# Nanobody swaps against an Akkermansia thioredoxin domain-containing protein

The target is a thioredoxin domain-containing protein from Akkermansia.

Target sequence: MKKLITLLTVCSLSVLSQAWADVKLPKGTFTTDRLEEALKTAREQKKPVAYLYTNTATTCPLASGASEGFLEAVGRRCVLVYLPVKDGKKSGVSDAVKTALKQGKYYPKLVLTDTDGGRAQCFTYEAYKADSKKTGREIKRQITALSKKQG

Starting nanobody, numbered sequentially along the chain: QVQLVESGGGLVQAGGSLRLSCAVSGRTSDINFMGWFRQAPGKEREFVATIRWDNGDTLYADSVKGRFTISRDTAKNMVFLQMNSLKIEDTALYYCAVSELFAWQDAGPPGAYDYWGQGTQVTVSS

Modelled complex:
Amino acid sequence: MKKLITLLTVCSLSVLSQAWADVKLPKGTFTTDRLEEALKTAREQKKPVAYLYTNTATTCPLASGASEGFLEAVGRRCVLVYLPVKDGKKSGVSDAVKTALKQGKYYPKLVLTDTDGGRAQCFTYEAYKADSKKTGREIKRQITALSKKQG
Amino acid sequence: QVQLVESGGGLVQAGGSLRLSCAVSGRTSDINFMGWFRQAPGKEREFVATIRWDNGDTLYADSVKGRFTISRDTAKNMVFLQMNSLKIEDTALYYCAVSELFAWQDAGPPGAYDYWGQGTQVTVSS
């Protein structure tokens, strides 16, 4: 019961009382078993890497909505890597990204890096929930900054 | 690999106390949650408690809250479960488990835990 109350509190507000469809990842999204390919693609295309840590099967509309908001803010400007909350292997993910993922309590989380996995910055569910428009702008600014620093 | 060894189980009278220990060895740098689960005969494995390794924050099942305390020793890579005010209903095989999760929403279901011990039996008698 307490877990259900906690999930409902995080997902909140019976305003959105219905179960939601799965989060749809864009075509071309890499999984962790293809992480080296993703990093090679990011270097070739001179794009930052975006790691989306989420549960695509969540029934929580706030969690699925935040995931979709992160995806919209990223657009096609990053190479996208999906990190599943459940059953996903994190082998090959850098220590910088793993450290960044420790920010915030809840999923989804978005971690942006340069092509070398450096300058990792986490955007949390909590930040998105507090101000989704500001978080979206900050994501876009960071993508621009990471794109300019590529060598 | 990660190996987990539970100890401290046994037979205890209702109202009594036991302290379970779990030693975690092997490649532990990616572990973020350590927890306890239990399974009574004929029942599904159920969540008991978990602790976030980096800061010591805890989560408990409602059925044990106020009676059980999870704690950790980061220097020895050990997790403990102090069980007080034991009830006959607490009789079960107790498992230690660890997880590489980064989020609390899924820290309760057993499917979120990557490595498991073999369990230690706790039997509470009247």
């Amino acid at each position: 019961m307490k877990k259900l109350i906690t999930l409902l509190t995080v997902c909140s507000l019976s305003v959105l009382s219905q179960a939601w469809a799965d989060v749809k990842l864009p075509k071309g999204t890499f999984t962790t078993d293809r992480l080296e390919e993703a990093l090679k693609t990011a270097r070739e295309q001179k794009k930052p890497v975006a790691y989306l840590y989420t549960n695509t099967a969540t029934t929580c509309p706030l969690a699925s909505g935040a995931s979709e908001g992160f995806l919209e803010a990223v657009g096609r400007r990053c190479v996208l890597v999906y990190l599943p909350v459940k059953d996903g292997k994190k082998s090959g993910v850098s220590d910088a990204v793993k450290t960044a993922l420790k920010q915030g309590k809840y999923y989804p989380k978005l971690v942006l890096t340069d092509t070398d996995g450096g300058r990792a910055q986490c955007f949390t569910y909590e930040a998105y929930k507090a101000d989704s428009k500001k978080t979206g702008r900050e994501i876009k600014r960071q993508i621009t900054a990471l794109s300019k620093k590529q060598g | 690999q990660v190996q987990l060894v539970e100890s401290g189980g046994g037979l205890v009278q209702a109202g009594g106390s036991l302290r379970l220990s779990c030693a975690v060895s092997g490649r532990t740098s990616d572990i973020n949650f350590m927890g306890w689960f239990r399974q009574a005969p004929g029942k599904e494995r159920e969540f008991v408690a978990t602790i976030r390794w980096d800061n010591g924050d805890t989560l408990y099942a409602d059925s044990v809250k106020g009676r059980f305390t999870i704690s950790r020793d980061t220097a020895k890579n050990m997790v403990f479960l102090q069980m007080n005010s034991l009830k006959i209903e607490d009789t079960a095989l107790y498992y230690c488990a660890v997880s590489e999760l980064f989020a609390w929403q899924d820290a309760g279901p057993p499917g979120a835990y990557d490595y498991w011990g073999q369990g230690t039996q706790v039997t509470v008698s009247s």

All structures and effects on binding described here are computed predictions, not measurements.

## E100→G/F102→L

The CDR3 pair E100→G/F102→L is expected to reduce affinity sharply relative to the starting design. The binder's F102 lies against target Y53, K90, K98, L101 and K102, with its backbone hydrogen-bonded to target Y53 and K109, while E100 only grazes target K90. The mutant has no reliable modelled pose. Losing the ring may leave space unfilled, and glycine may loosen the loop.

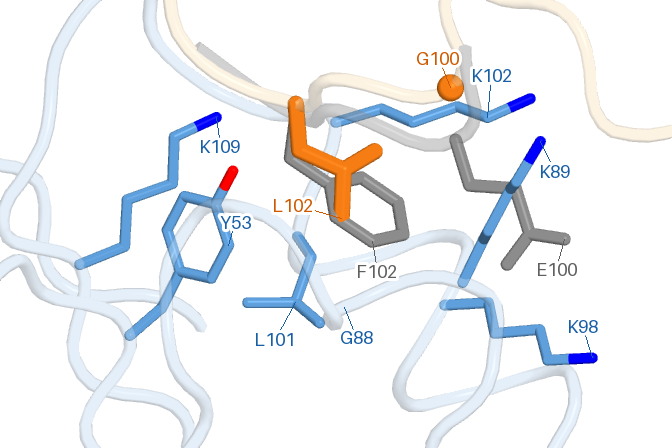
F102→L/E100→G near target Y53, K89 and L101, with old side chains gray, new ones orange and target residues blue. In every panel, a dashed line is a polar contact in that particular model; the text goes by what most predictions agree on, which may be fewer bonds.

## A103→G/W104→P/G111→D

A large drop in affinity is predicted for A103→G/W104→P/G111→D, all in CDR3. Binder A103 rests on target Y106 and Y107, W104 shares a backbone hydrogen bond with target K105, and G111 has no stable partner. The mutant cannot be placed with confidence, but glycine removes a packing methyl, and proline restricts the backbone and lacks an amide hydrogen.

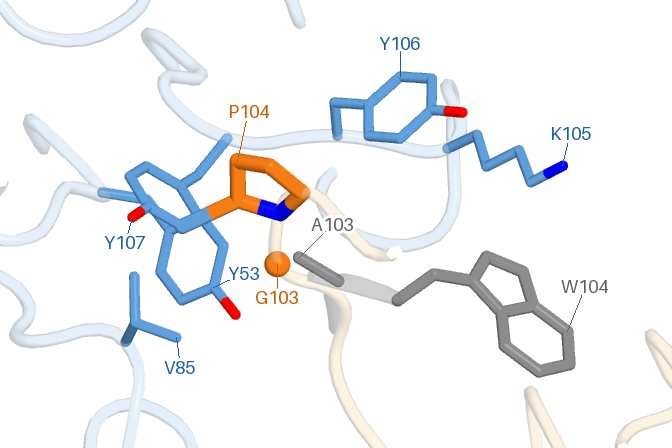
A103→G/W104→P beside target K105, Y106 and Y107.

## R52→K/F102→D

R52→K/F102→D is expected to reduce affinity greatly. In CDR2, R52 donates a hydrogen bond to the backbone of target K102, which the shorter lysine may not reproduce. Aspartate puts a charge where the F102 ring meets target Y53 and L101. Either could hurt, though no dependable pose emerges to show how.

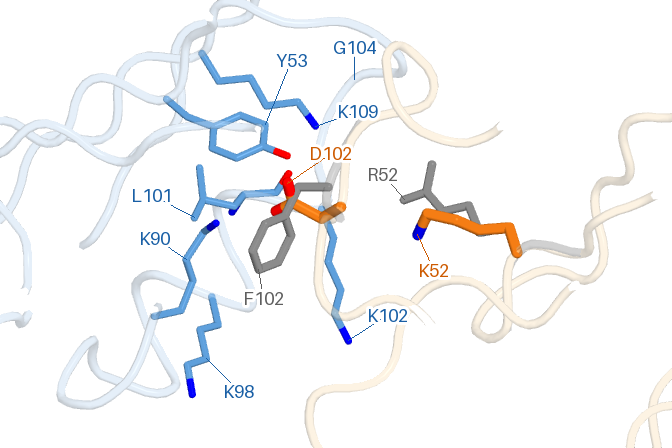
R52→K/F102→D among target Y53, L101 and K102.

## D54→L/N55→D/G111→E

D54→L/N55→D/G111→E is expected to enhance affinity, and this mutant becomes the running best. In CDR2, N55 has no steady partner, whereas D55 forms a salt bridge with target K105. Binder position 54 still only brushes target K102, and 111 makes no lasting contact.

The pose shifts, adding a hydrogen bond from the binder's S29 backbone to target K102 and bringing R52 against target K105 and E100 against target K89. The new charge pair is a plausible source of the gain, but no swap is isolated.

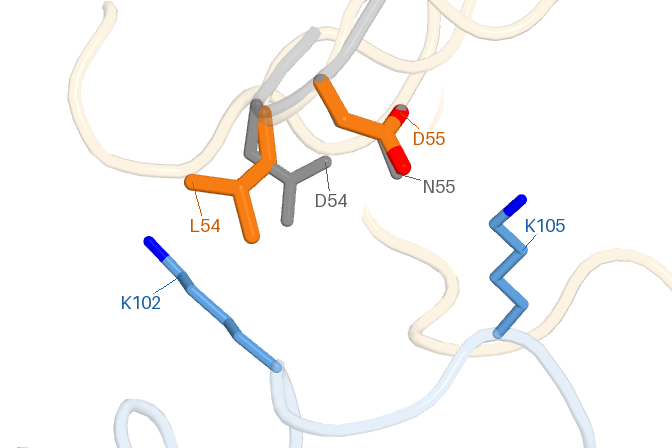
D54→L/N55→D next to target K102 and K105.

## E100→D/F102→L/W104→L

With E100→D/F102→L/W104→L, predicted affinity falls far below the running best. The swaps shorten the acid beside target K89 and remove two rings, one against target Y53 and L101, the other against target Y106. Lost aromatic packing is a reasonable guess, since the mutant yields no trustworthy pose.

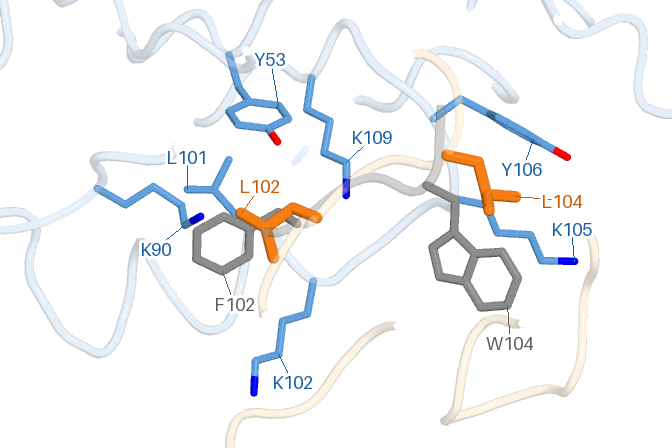
F102→L/W104→L with target Y53, L101 and Y106.

## D57→V/A107→L

D57→V/A107→L is expected to reduce affinity. In CDR2, D57 lies against target K105 and forms a salt bridge with it. Neutral valine loses both interactions, and binder R52 also stops packing against that lysine. CDR3 position 107 has no stable contact before or after, so the missing acid is the likelier cause.

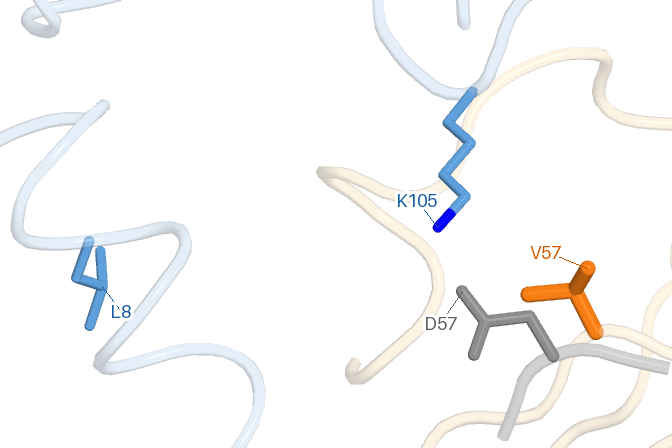
D57→V near target L8 and K105.

## L54→E/L101→D/Q105→L

Reduced affinity is also the prediction for L54→E/L101→D/Q105→L. In CDR3, Q105 lies along target Y106 and Y107 and hydrogen-bonds to the latter's backbone. Leucine touches target V10 and Y107 but cannot make that bond. Binder position 101 trades target V85 for K89, and 54 loses its light touch on target K102. As the pose moves, binder E100 leaves target K89, and a new backbone hydrogen bond from A103 to target Y53 apparently fails to compensate.

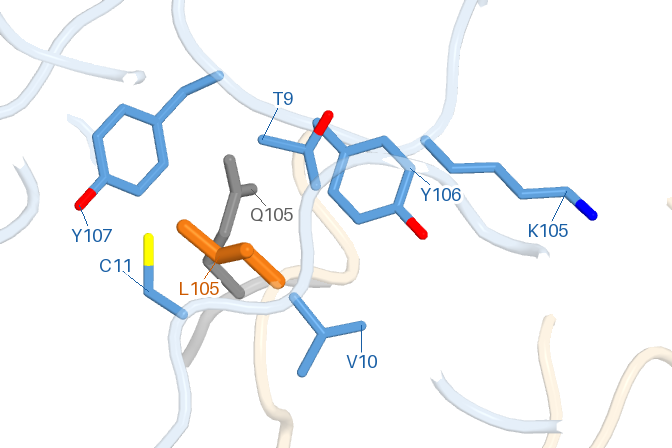
Q105→L beside target V10, Y106 and Y107.

## L54→I/F102→L

The L54→I/F102→L mutant is expected to reduce affinity. In a shifted pose, binder L102 keeps the backbone hydrogen bonds and much of phenylalanine's packing but no longer reaches target K98. The salt bridge from binder D114 to target K89 also disappears. I54 sits more fully against target K102 than leucine does, which points to the lost ring as the probable cost.

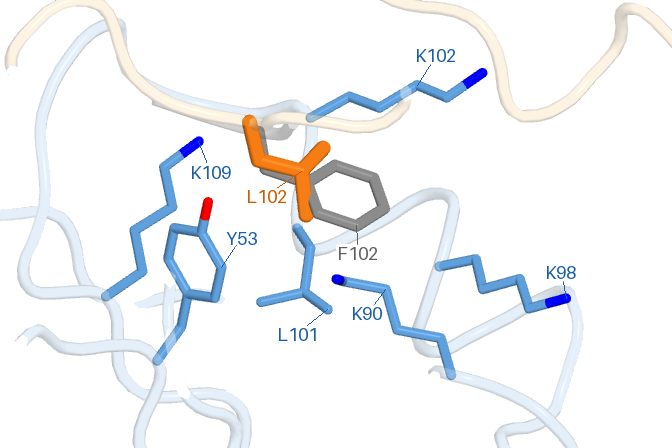
F102→L among target Y53, K98, L101 and K102.

## L59→W/F102→V

For L59→W/F102→V, a steep loss of affinity is predicted. L59 in CDR2 rests on target L8, where tryptophan may be too bulky, and valine is probably too short to span the surface that F102 covers. With no credible pose, the two effects cannot be separated.

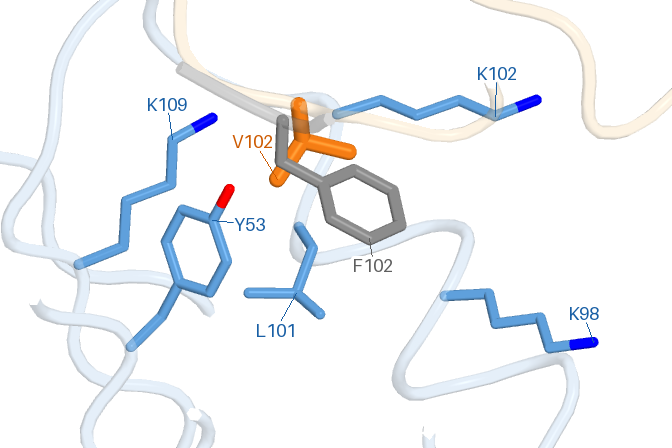
F102→V near target Y53, K98 and L101.

## F102→V/Q105→I

F102→V/Q105→I is expected to reduce affinity severely, and its binding geometry is uncertain. It removes both the ring against target Y53 and the amide that bonds to target Y107. Two β-branched residues might also distort this stretch of CDR3.

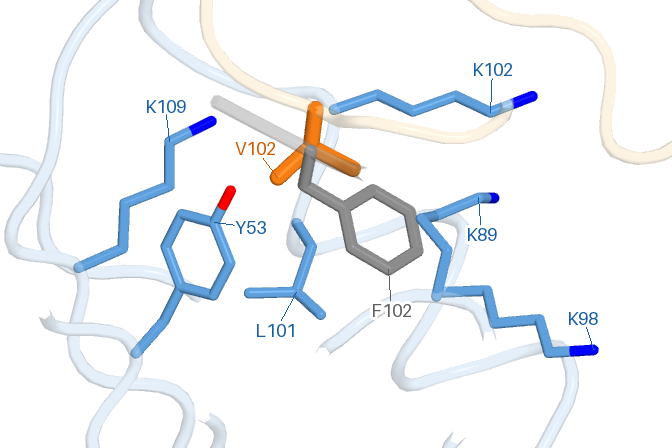
F102→V with target Y53, K102 and K109.

## L54→P/D57→T

Modelled affinity drops a long way with the CDR2 pair L54→P/D57→T. Proline packs against target K102 and threonine still touches target K105, but the D57 salt bridge is gone. The altered pose also brings binder R52 near target K109, one positive charge beside another. Poorer electrostatics may outweigh the packing.

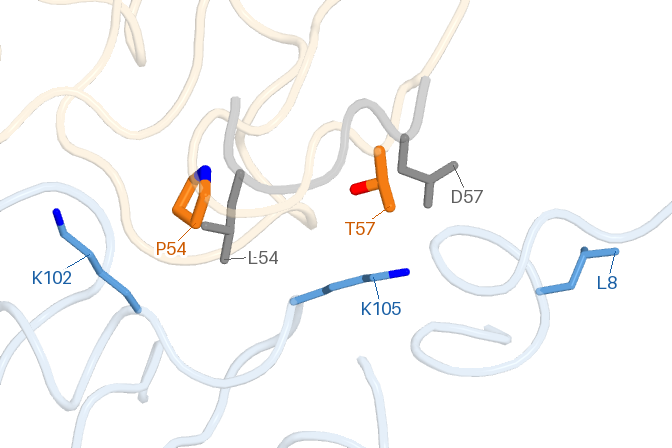
L54→P/D57→T beside target K102 and K105.

## A103→S/Q105→M/D114→R

The CDR3 swaps A103→S/Q105→M/D114→R are expected to reduce affinity heavily. No pose is reliable, but each swap carries a chemical risk. Serine adds polarity where alanine nestles among target Y53, Y106 and Y107, and methionine gives up glutamine's hydrogen bond. Arginine reverses the charge that pairs with target K89.

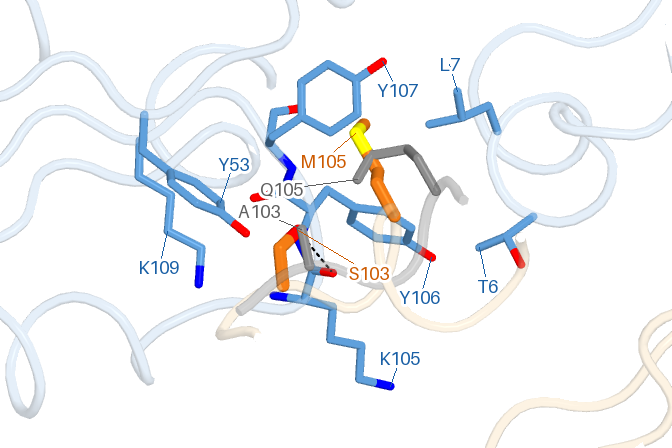
A103→S/Q105→M among target Y53, Y106 and Y107.

## L59→W/E100→Y

Much lower affinity is predicted for L59→W/E100→Y. Large rings replace the leucine against target L8 and the glutamate against target K89. Crowding or the lost negative charge could be responsible, but the mutant's placement is too uncertain to tell.

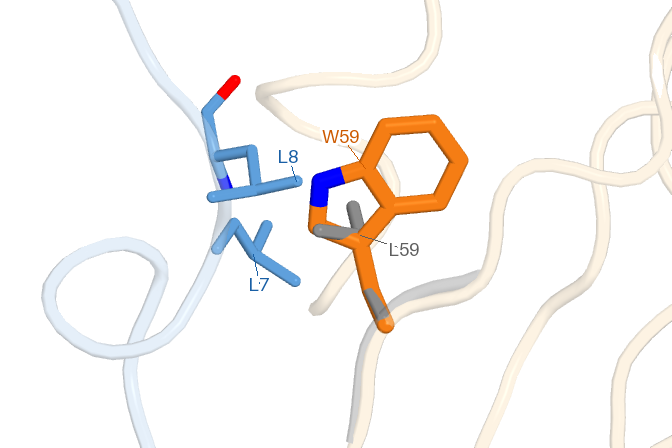
L59→W next to target L7 and L8.

## E100→D/P109→N

E100→D/P109→N is expected to leave affinity about unchanged, and is not carried forward. The shorter acid exchanges packing on target K89 for a salt bridge with target K90, while CDR3 position 109 has no steady contact either way. In the shifted pose, binder F102 also reaches target K90, but S29 and R52 lose their hydrogen bonds to target K102, and R52 leaves target K105. Gains and losses seem to cancel.

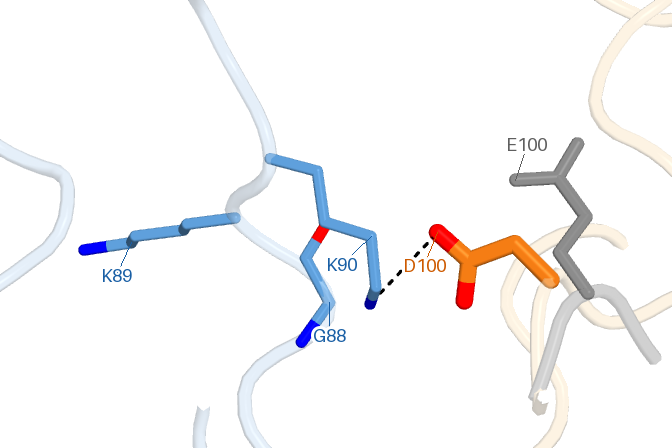
E100→D near target G88, K89 and K90.

## N32→Q/D57→N/D106→Q

N32→Q/D57→N/D106→Q brings a large predicted reduction in affinity, with no dependable pose. N32 in CDR1 only skims target K102, as D106 in CDR3 does target Y107. Neutralizing D57 is the main suspect, since the valine and threonine mutants also lose its salt bridge and fare poorly, though each includes another swap.

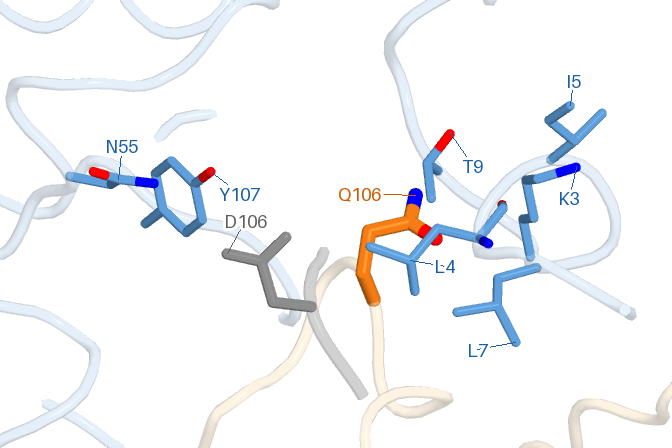
D106→Q with target L4, N55 and Y107.

## W104→F/P109→Q

W104→F/P109→Q is expected to enhance affinity, and both swaps join the running best. Phenylalanine keeps tryptophan's backbone hydrogen bond to target K105 and its contact with target Y106, and also packs against that lysine. The pose shifts, and binder D57 gains a salt bridge with target K3. The smaller ring may fit better, although replacing proline could help by relaxing the loop, even with Q109 making no stable contact.

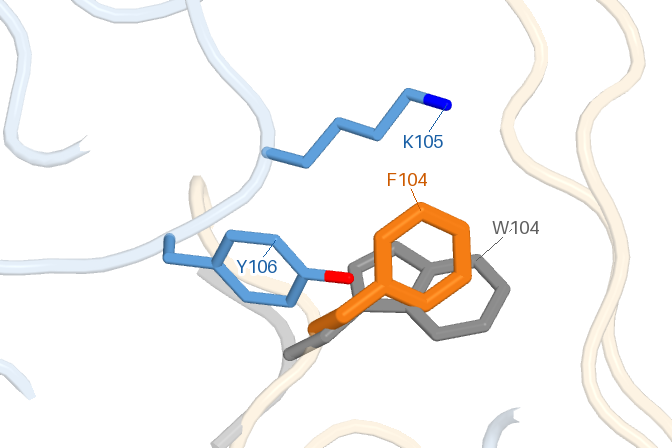
W104→F beside target K105 and Y106.

## L54→I/L101→I

Enhanced affinity is predicted for L54→I/L101→I, making it the running best. Binder I54 settles against target K102, which leucine only grazes, while position 101 remains in light contact with target Y53 and V85. The bridge from binder D57 to target K3 disappears, so it seems dispensable. Closer packing at 54 may explain the gain, if the lost ring masks that benefit in L54→I/F102→L.

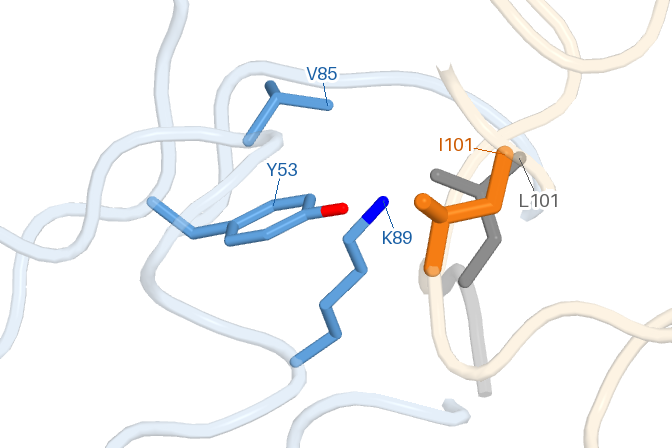
L101→I near target Y53, V85 and K89.

## N32→D/I101→L/F104→W

N32→D/I101→L/F104→W is expected to reduce affinity sharply. Binder position 32 loses its faint contact with target K102, L101 rests on target V85, and W104 keeps the same partners as phenylalanine. These contacts do not explain so large a loss. Two swaps undo parts of earlier improved mutants, and the new CDR1 charge may have its own cost.

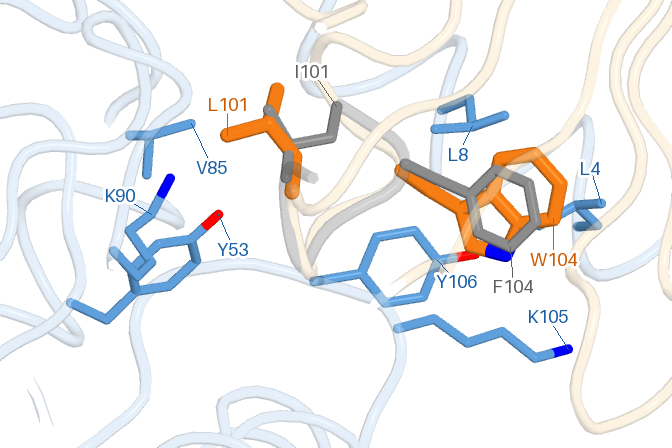
I101→L/F104→W with target V85, K105 and Y106.

## The design with D54→I/N55→D/L101→I/W104→F/P109→Q/G111→E

The overall best is the L54→I/L101→I mutant, including the swaps it inherits. Together they are expected to enhance affinity greatly over the start, and the interface is modelled with confidence.

Final sequence: QVQLVESGGGLVQAGGSLRLSCAVSGRTSDINFMGWFRQAPGKEREFVATIRWIDGDTLYADSVKGRFTISRDTAKNMVFLQMNSLKIEDTALYYCAVSEIFAFQDAGQPEAYDYWGQGTQVTVSS

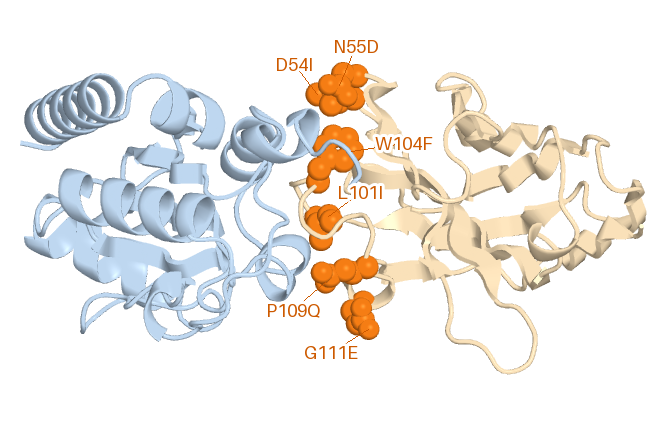
The whole final complex, with the target pale blue, the binder pale orange and side chains that differ from the start as orange spheres.

## What this target wants from a binder

The predictions favor a CDR3 that packs against the target's tyrosines while hydrogen-bonding through its backbone. Binder F102 is central, covering target Y53, K98, L101 and K102, and every mutant replacing it fares worse, though always alongside other swaps. Next to it, the favored residues are a small alanine at 103, phenylalanine at 104, and glutamine at 105 to bond with the backbone of target Y107.

Around this core, the predictions favor acids facing lysines: binder D55 and D57 at target K105, D30 at target K98, and D114 at target K89. Either acid appears acceptable at binder position 100. Binder R52 supplies hydrogen bonds to the backbone of target K102 and G104, and I54 adds nonpolar packing on target K102. Binder I101, Q109 and E111 accompany gains but have no demonstrated benefit of their own.

The predictions argue against removing the rings at binder positions 102 and 104, neutralizing D57, making 105 hydrophobic, reversing the charge at 114 or placing tryptophan at 59. Each of these cautions rests on combined swaps.